The target is a thioesterase domain-containing protein from Penicillium: MMNSLLQGYRPTFKPHPLGREAESLLLLSPAQQMCYYNGKLFGGYIALLMDRIIADCCKPAVTAYLNTSYLQSVPPTAPILLRAWPDRVEGRKIFLKGSLQIPGKASQDWIEAVKTEALFIGPKDPE

The starting binder is a nanobody, numbered sequentially rather than by an antibody scheme: QVQLVESGGGVVQAGGSLRLSCAASGSGIRIKATAWYRQAPGNVRRLVAAILSDTGDTNYEDSVRGRFTISRDNAENTVSLQMNSLKPEDTAIYYCNVVFRRSGSSKLRSSWGQGTQVTVSS

The two are predicted to dock like this:
Amino acid sequence: MMNSLLQGYRPTFKPHPLGREAESLLLLSPAQQMCYYNGKLFGGYIALLMDRIIADCCKPAVTAYLNTSYLQSVPPTAPILLRAWPDRVEGRKIFLKGSLQIPGKASQDWIEAVKTEALFIGPKDPE
Amino acid sequence: QVQLVESGGGVVQAGGSLRLSCAASGSGIRIKATAWYRQAPGNVRRLVAAILSDTGDTNYEDSVRGRFTISRDNAENTVSLQMNSLKPEDTAIYYCNVVFRRSGSSKLRSSWGQGTQVTVSS
């Protein structure tokens, strides 16, 4: 079940001073193109994608909260870029940011359609 | 910069076929995806089909699924859209959108072609 929801999800990583950044460029299969409203990707599924890309920055930490802002509708058929990176670390608290980006209409720059601010909790030391 | 050359548009009778091509070039870039969009008169530009360069994964708008095929030439940075069983509703300006990244940059960018007219007559 989870594998079909994440079909095509293949994160790559880049070093970051607080750990690592993650990104994944996706085309959703027909089964993943969940729309509650016509032409708009289901917000709950978007939150699942955001949780996953953020978790990949900080495994094995677990989600405490995801504060997700839906800035523009996400067409289910467009390519999407998921990105996540750490913002700050306070002991076991790892604060992260996430972004879902889609192609811009009139410029070369991609636009941010979804933004997430998250808190993940790391394991007790030693692991 | 990315330079795009689109070709293959034209006028065809309903039931006919056309093949669009989008060739991308530029120094210091890596192509990540290519998509075709179309815009009919009085409408917004909408995605028709897309393909990821690294995986070959594809996607299609429902109205063209089964009739159109997007493919990438492995020997070249050329992406084609084979359009079969064309209908008058397919009449539009078709635009290629190439998704790329410059060497040393984490930023994704897109470049749009100038567009090519496809007209399907009954």

The site combines target strand residues, including Glu23, Leu25, Leu81 and Trp110, with loops bearing Arg10, Leu27, Pro76 to Pro79 and Gly104 to Asp109. The binder's CDR2 loop starts near target Arg10 and Leu27, while its CDR3 loop meets Glu23, Leu81 and Gln108 to Trp110. All structures and outcomes here are computed predictions, untested by experiment. Every substitution is made in the binder, on the best design so far, called the current lead.

What does Asn59 to Gly do? This CDR2 asparagine only grazes target Leu27, Leu28, Gln33 and Thr77. The variant comes out ahead in the prediction and becomes the current lead. Gly59 keeps just a faint contact with target Leu27, so the contacts do not explain the gain.

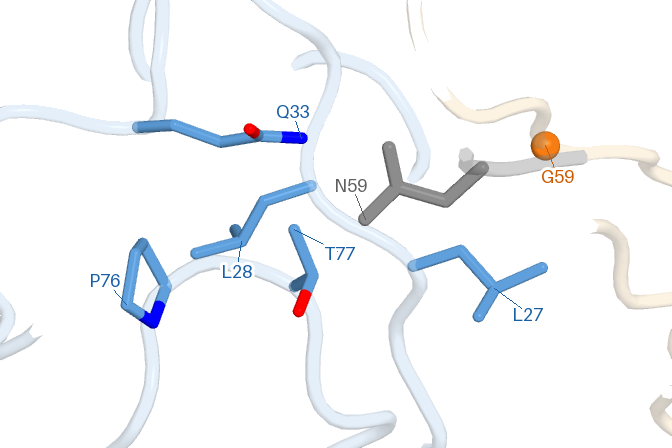
Asn59 to Gly near target Leu27, Gln33 and Thr77, with the old side chain gray, the new orange and target residues blue. The close-ups each come from a single predicted structure, whose polar contacts are dashed; the text goes by what most predictions agree on, which may be fewer bonds.

How do Arg101 to Asn and Arg109 to Gly fare in CDR3? Arg101 forms a salt bridge with target Glu23, while Arg109 pairs with target Asp109 and rests against Gln108. The pair is predicted to be severely damaging. The binder has no reliable placement, perhaps because two charge pairings go at once.

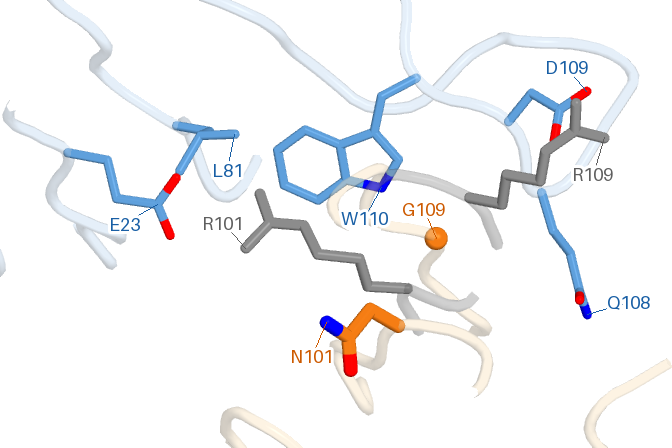
Arg101 to Asn and Arg109 to Gly, with target Glu23, Gln108 and Asp109.

What about Gly59 to Val with Ser110 to Trp? Gly59 brushes target Leu27, and CDR3's Ser110 hydrogen-bonds to target Trp110 and, backbone to backbone, to Gln108. This variant falls far behind in the prediction. Its position on the target is uncertain; either larger side chain could crowd the interface.

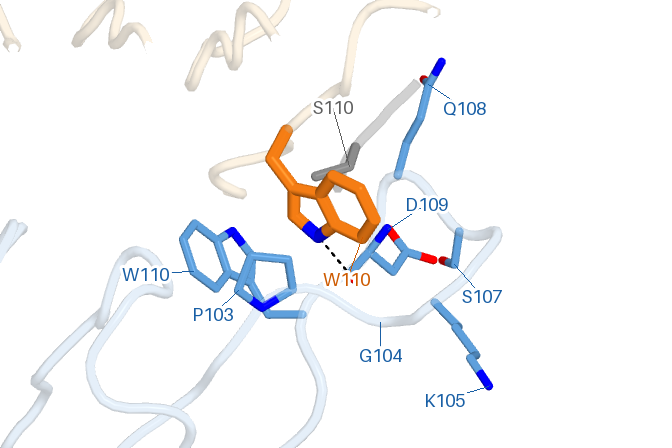
Binder Ser110 to Trp, with target Pro103, Gln108 and Trp110.

What follows from Leu108 to Gly alone? This CDR3 leucine lies against target Leu81 and Trp110. The substitution is predicted to be highly damaging, and no dependable complex emerges. Glycine probably removes needed hydrophobic contact and may also loosen the loop.

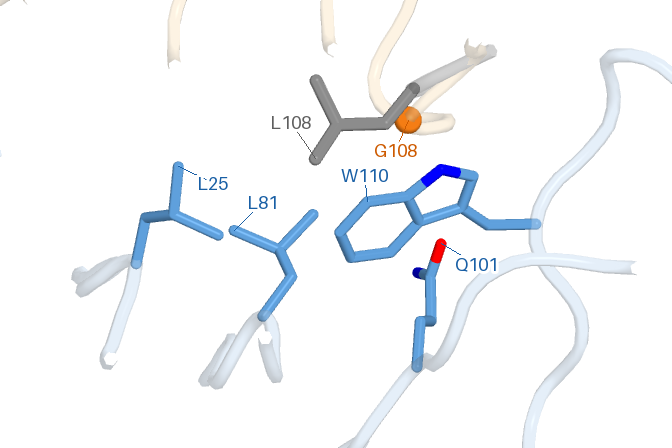
Binder Leu108 to Gly, with target Leu25, Leu81 and Trp110.

How does the design respond to Arg109 to Gln and Ser110 to His? Between them, the old residues engage target Gln108, Asp109 and Trp110. The pair is predicted to be advantageous and is carried forward. Gln109 keeps contact with target Gln108 but loses the salt bridge. His110 nestles against target Pro103 and Ser107 through Trp110, hydrogen-bonding to Gln108 and the Asp109 backbone. Elsewhere, the binder gains contacts with target Ala78 and Pro79 and loses its Arg10 salt bridge. The compact, polar ring plausibly suits this loop, though neither substitution is tested alone.

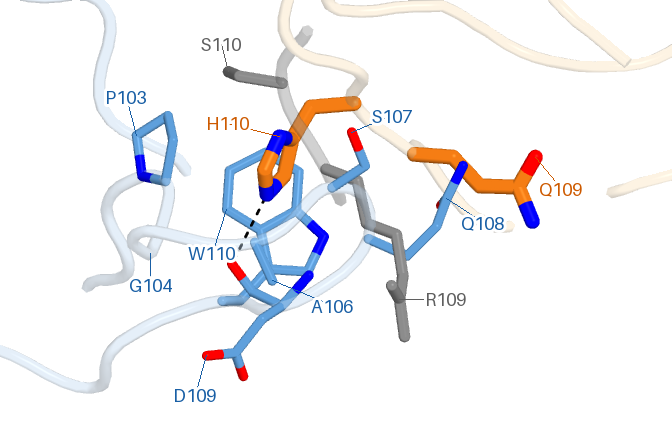
Arg109 to Gln and Ser110 to His, with target Pro103 and Ser107 through Trp110.

What happens with Gly59 to Leu and Val99 to Leu? Gly59 skims target Leu27, and CDR3's Val99 touches target Leu25 and Trp110. The prediction puts the variant far behind. Both leucines keep those partners, but the binder shifts and loses contacts with target Ala78 and Pro79. Side-chain shape may therefore matter as well as hydrophobicity.

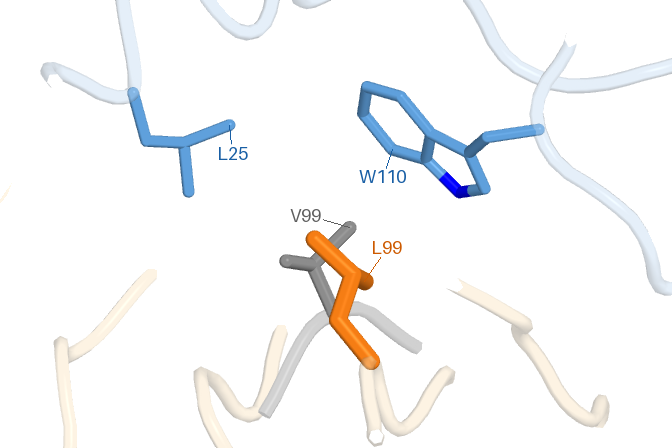
Val99 to Leu, with target Leu25 and Trp110.

Where does Ser111 to His leave the design? This CDR3 serine lightly touches target Ser107 and Gln108. The substitution is predicted to be tolerated, with no clear change, and is not kept. His111 sits more closely against target Ser107, a contact that seems to add little.

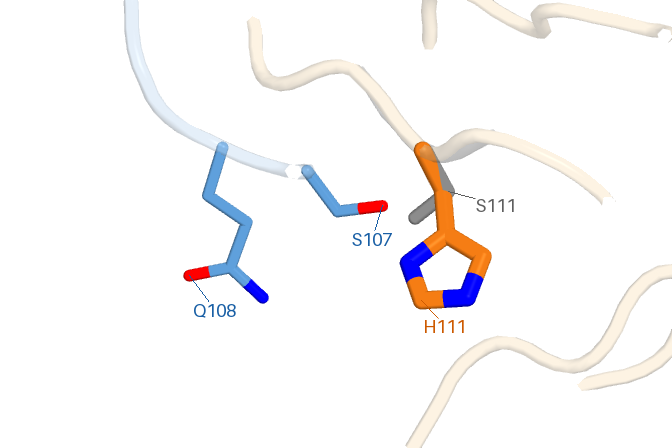
Ser111 to His, with target Ser107 and Gln108.

What does Leu108 to Gly do in the current lead? Here the leucine makes a backbone hydrogen bond to target Trp110. The variant comes out far behind in the prediction and cannot be placed with confidence. Glycine could make the same bond, which suggests that the side chain matters for packing or loop shape.

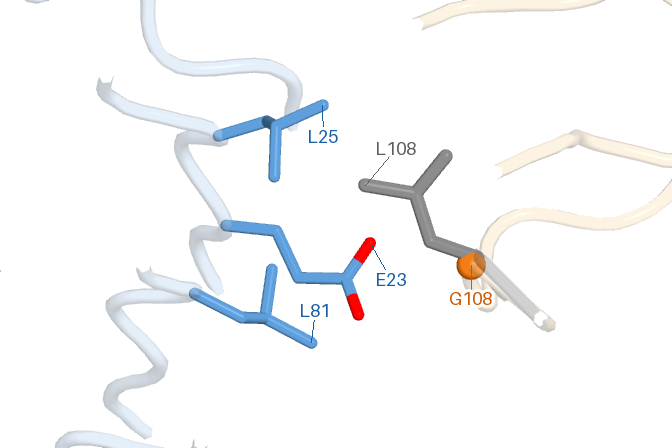
Binder Leu108 to Gly, laid onto the earlier pose, with target Glu23, Leu25 and Leu81.

How about Asp57 to Leu with Arg101 to His? CDR2's Asp57 grazes target Leu27, and Arg101 pairs with target Glu23. The combination is predicted to be very damaging, leaving no trustworthy binding arrangement. Histidine, shorter and mostly neutral, may fail to pair with the glutamate, but the leucine could also be responsible.

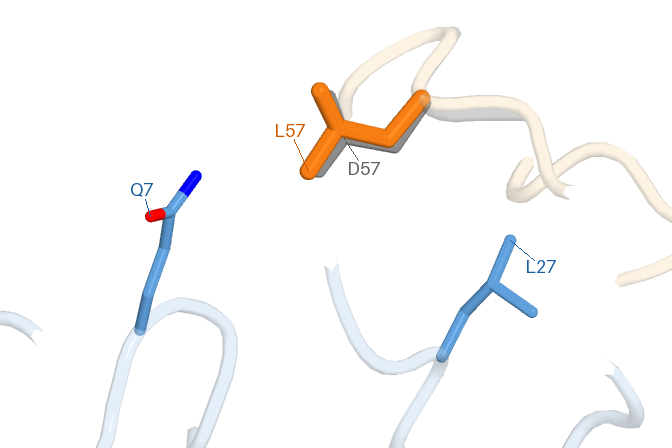
Asp57 to Leu, laid onto the earlier pose, with target Gln7 and Leu27.

What comes of Lys32 to Leu and Ser106 to Gln? CDR1's Lys32 just reaches target Leu25, and CDR3's Ser106 rests on target Lys14. The variant comes out about level in the prediction, so the current lead stays. Both new residues keep the same partners, suggesting some latitude at these positions.

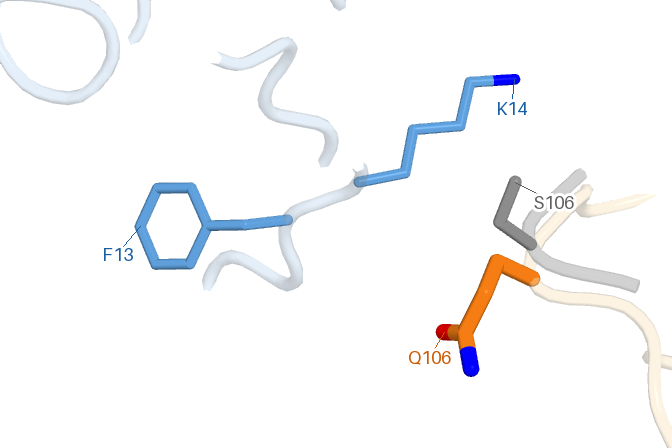
Ser106 to Gln, with target Phe13 and Lys14.

What is the effect of Val99 to Gln with Ser106 to Thr? The valine contacts target Leu25 and Trp110, and the serine target Lys14. Together the substitutions are predicted to be strongly damaging. Gln99 keeps target Trp110 but loses Leu25, and Thr106 scarcely reaches target Lys14. A polar amide probably suits the hydrophobic patch poorly, although the threonine may contribute.

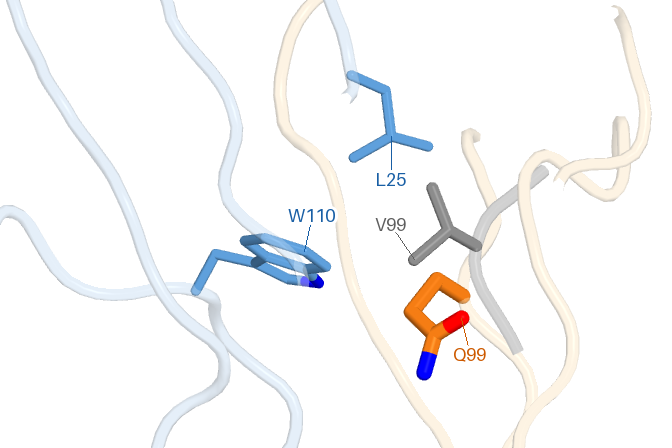
Val99 to Gln, with target Leu25 and Trp110.

How do Gly59 to Leu and Leu108 to Ile perform? Gly59 brushes target Leu27, and Leu108 bonds through its backbone to target Trp110. In the prediction, the variant lands far behind. Leu59 meets target Leu27, Leu28 and Ser29, while Ile108 keeps the bond and adds target Glu23 and Leu81. However, contacts with target Ala78 and Pro79 disappear, as in the earlier Leu59 variant, so local gains may cost a better fit elsewhere.

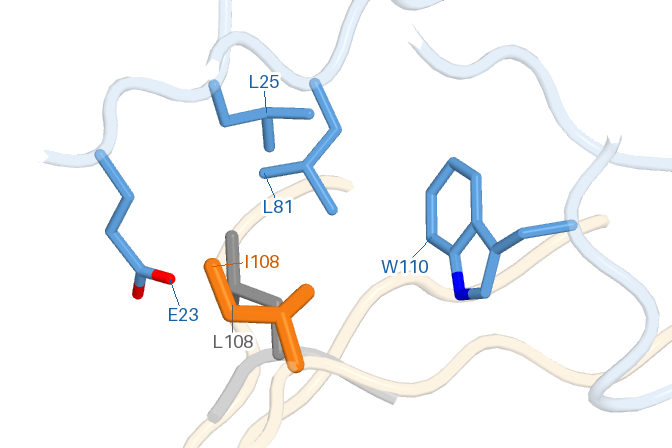
Binder Leu108 to Ile, with target Glu23, Leu81 and Trp110.

What if Thr55 to Ala, Val99 to Lys and Lys107 to His come together? CDR2's Thr55 grazes target Arg10, Val99 lies on target Leu25 and Trp110, and CDR3's Lys107 skims target Glu23. The set is predicted to be severely damaging, with no reliable placement. A charge against the hydrophobic patch is a plausible cause, though it is not isolated.

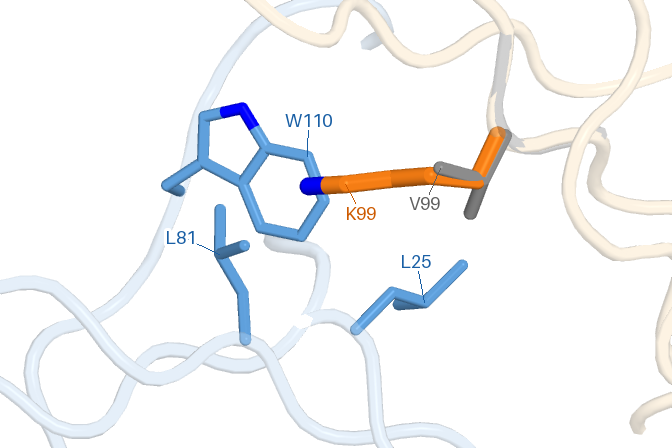
Val99 to Lys, laid onto the earlier pose, with target Leu25, Leu81 and Trp110.

What do Val99 to Ile and Leu108 to Met bring? The valine touches target Leu25 and Trp110, and the leucine's backbone bonds to that tryptophan. This variant comes out ahead in the prediction and becomes the current lead. Ile99 adds target Pro79 to its partners, while Met108 keeps the bond and settles against target Leu81 and Trp110. Together they appear to fill the hydrophobic surface more fully.

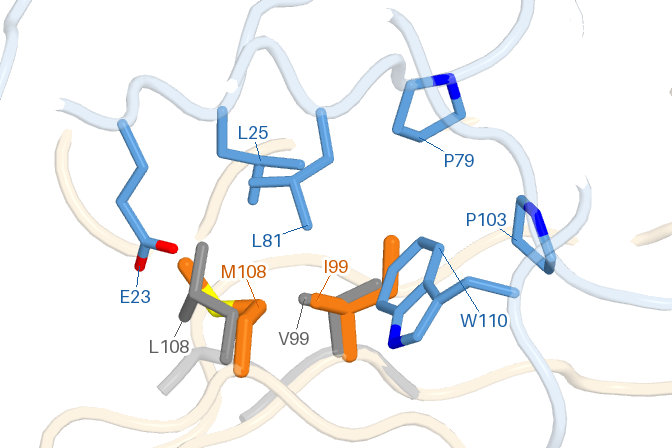
Val99 to Ile and Leu108 to Met, with target Leu25, Pro79, Leu81 and Trp110.

How do Asp57 to Glu, Gly59 to Asn and Arg101 to Lys fare? The first two positions hardly touch target Leu27, while Arg101 pairs with target Glu23 and hydrogen-bonds to Thr12. The trio is predicted to be advantageous, and all three are kept. Glu57 forms a salt bridge with target Arg10, probably helped by its extra length. Lys101 retains target Glu23 but loses Thr12. The restored Asn59 contacts target Leu27 and Thr77, hydrogen-bonding to Gln33 and the backbones of Leu28 and Thr77. It lacks these bonds in the starting design, so its value may depend on its surroundings.

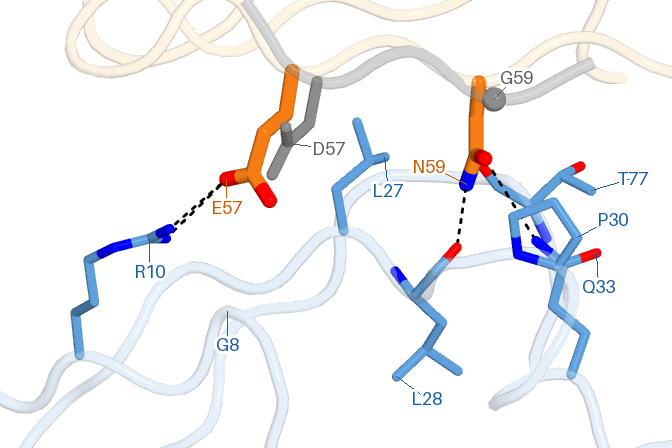
Asp57 to Glu and Gly59 to Asn, with target Arg10, Leu28, Gln33 and Thr77.

What does Ser111 to His do in this setting? The serine now grazes only target Ser107. The substitution is again predicted to be tolerated, without clear gain, and is left out. Closer contact with target Ser107 once more seems to count for little.

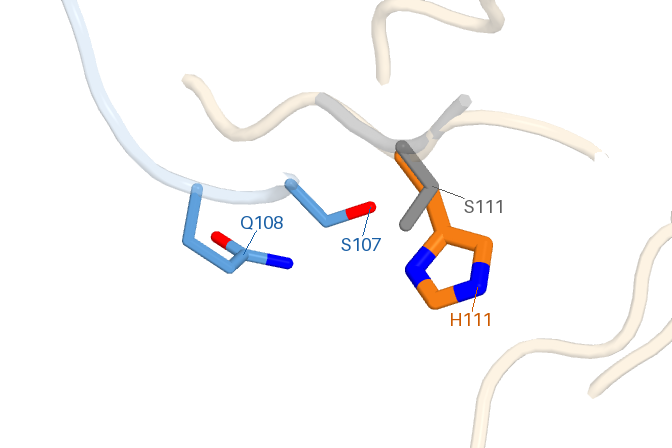
Ser111 to His beside target Ser107 and Gln108.

What results from Asn59 to Tyr and Ser111 to Gln? Asn59 bonds to target Leu28, Gln33 and Thr77, while Ser111 brushes target Ser107. The variant comes out far behind in the prediction. Gln111 gains a hydrogen bond to target Ser107, but Tyr59 loses the asparagine's network and lies against target Gln7 and Ser29. The ring is probably too large for the asparagine's niche.

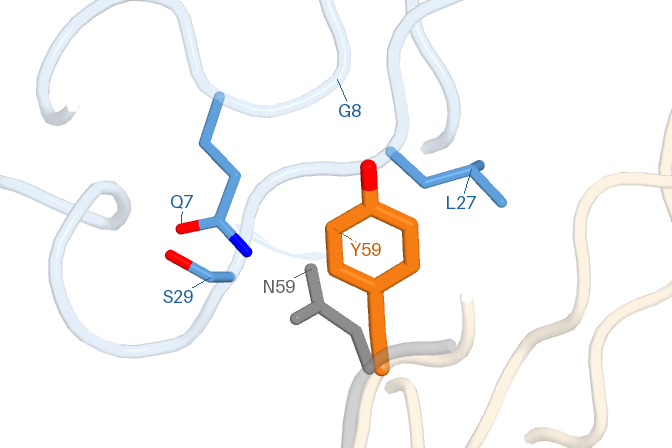
Asn59 to Tyr, with the old binder laid onto the new pose, near target Gln7, Leu27 and Ser29.

What about Ala50 to Gln with His110 to Thr? CDR2's Ala50 rests on target Pro79, and His110 spans target Pro103 and Ser107 through Trp110. The pair is predicted to be highly damaging. The binder shifts, Gln50 meets target Leu27 instead, and Asn59 loses target Thr77. Thr110 hydrogen-bonds to target Gln108 and Trp110 but lacks the ring's broad packing. Either the added bulk or the lost ring could account for this.

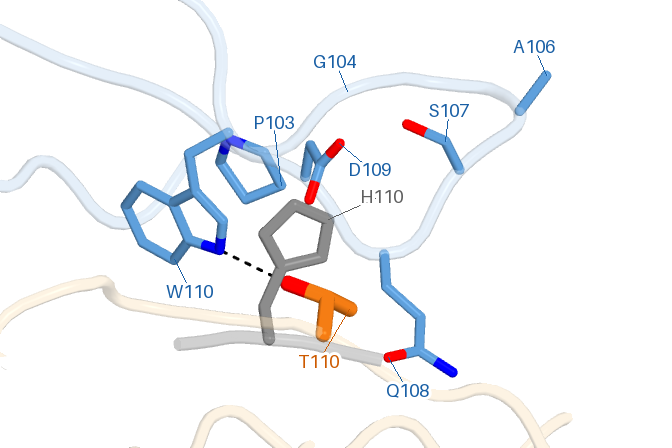
Binder His110 to Thr, with target Pro103, Gln108 and Trp110.

The best design overall carries Asp57 to Glu, Val99 to Ile, Arg101 to Lys, Leu108 to Met, Arg109 to Gln and Ser110 to His, and comes out far ahead of the start in the prediction: QVQLVESGGGVVQAGGSLRLSCAASGSGIRIKATAWYRQAPGNVRRLVAAILSDTGETNYEDSVRGRFTISRDNAENTVSLQMNSLKPEDTAIYYCNVIFKRSGSSKMQHSWGQGTQVTVSS

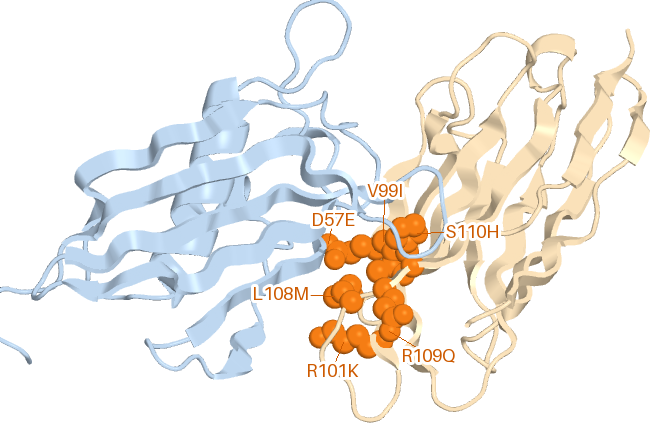
The final complex, with the target pale blue, the binder pale orange and side chains that differ from the start as orange spheres.

The predictions favor well-fitted hydrophobic side chains at binder positions 99 and 108, here Ile and Met, covering target Leu25, Pro79, Leu81 and Trp110. They also favor a positive charge at binder 101 facing target Glu23, and histidine at binder 110 along the target loop around Gln108, with Gln sufficient at binder 109. In CDR2, the favored combination is a small Ala50 on target Pro79, Glu57 reaching target Arg10, and Asn59 bonding to target Leu28, Gln33 and Thr77. Most of these preferences are inferred from grouped substitutions.

The clearest thing to avoid is glycine at binder 108. Variants with polar or charged residues at 99, Val, Leu or Tyr at 59, or no firm positive charge at 101 also fare poorly. Extra contact at binder 111 earns little in the predictions, and new contacts that come at the expense of those with target Ala78 and Pro79 appear to be a poor trade.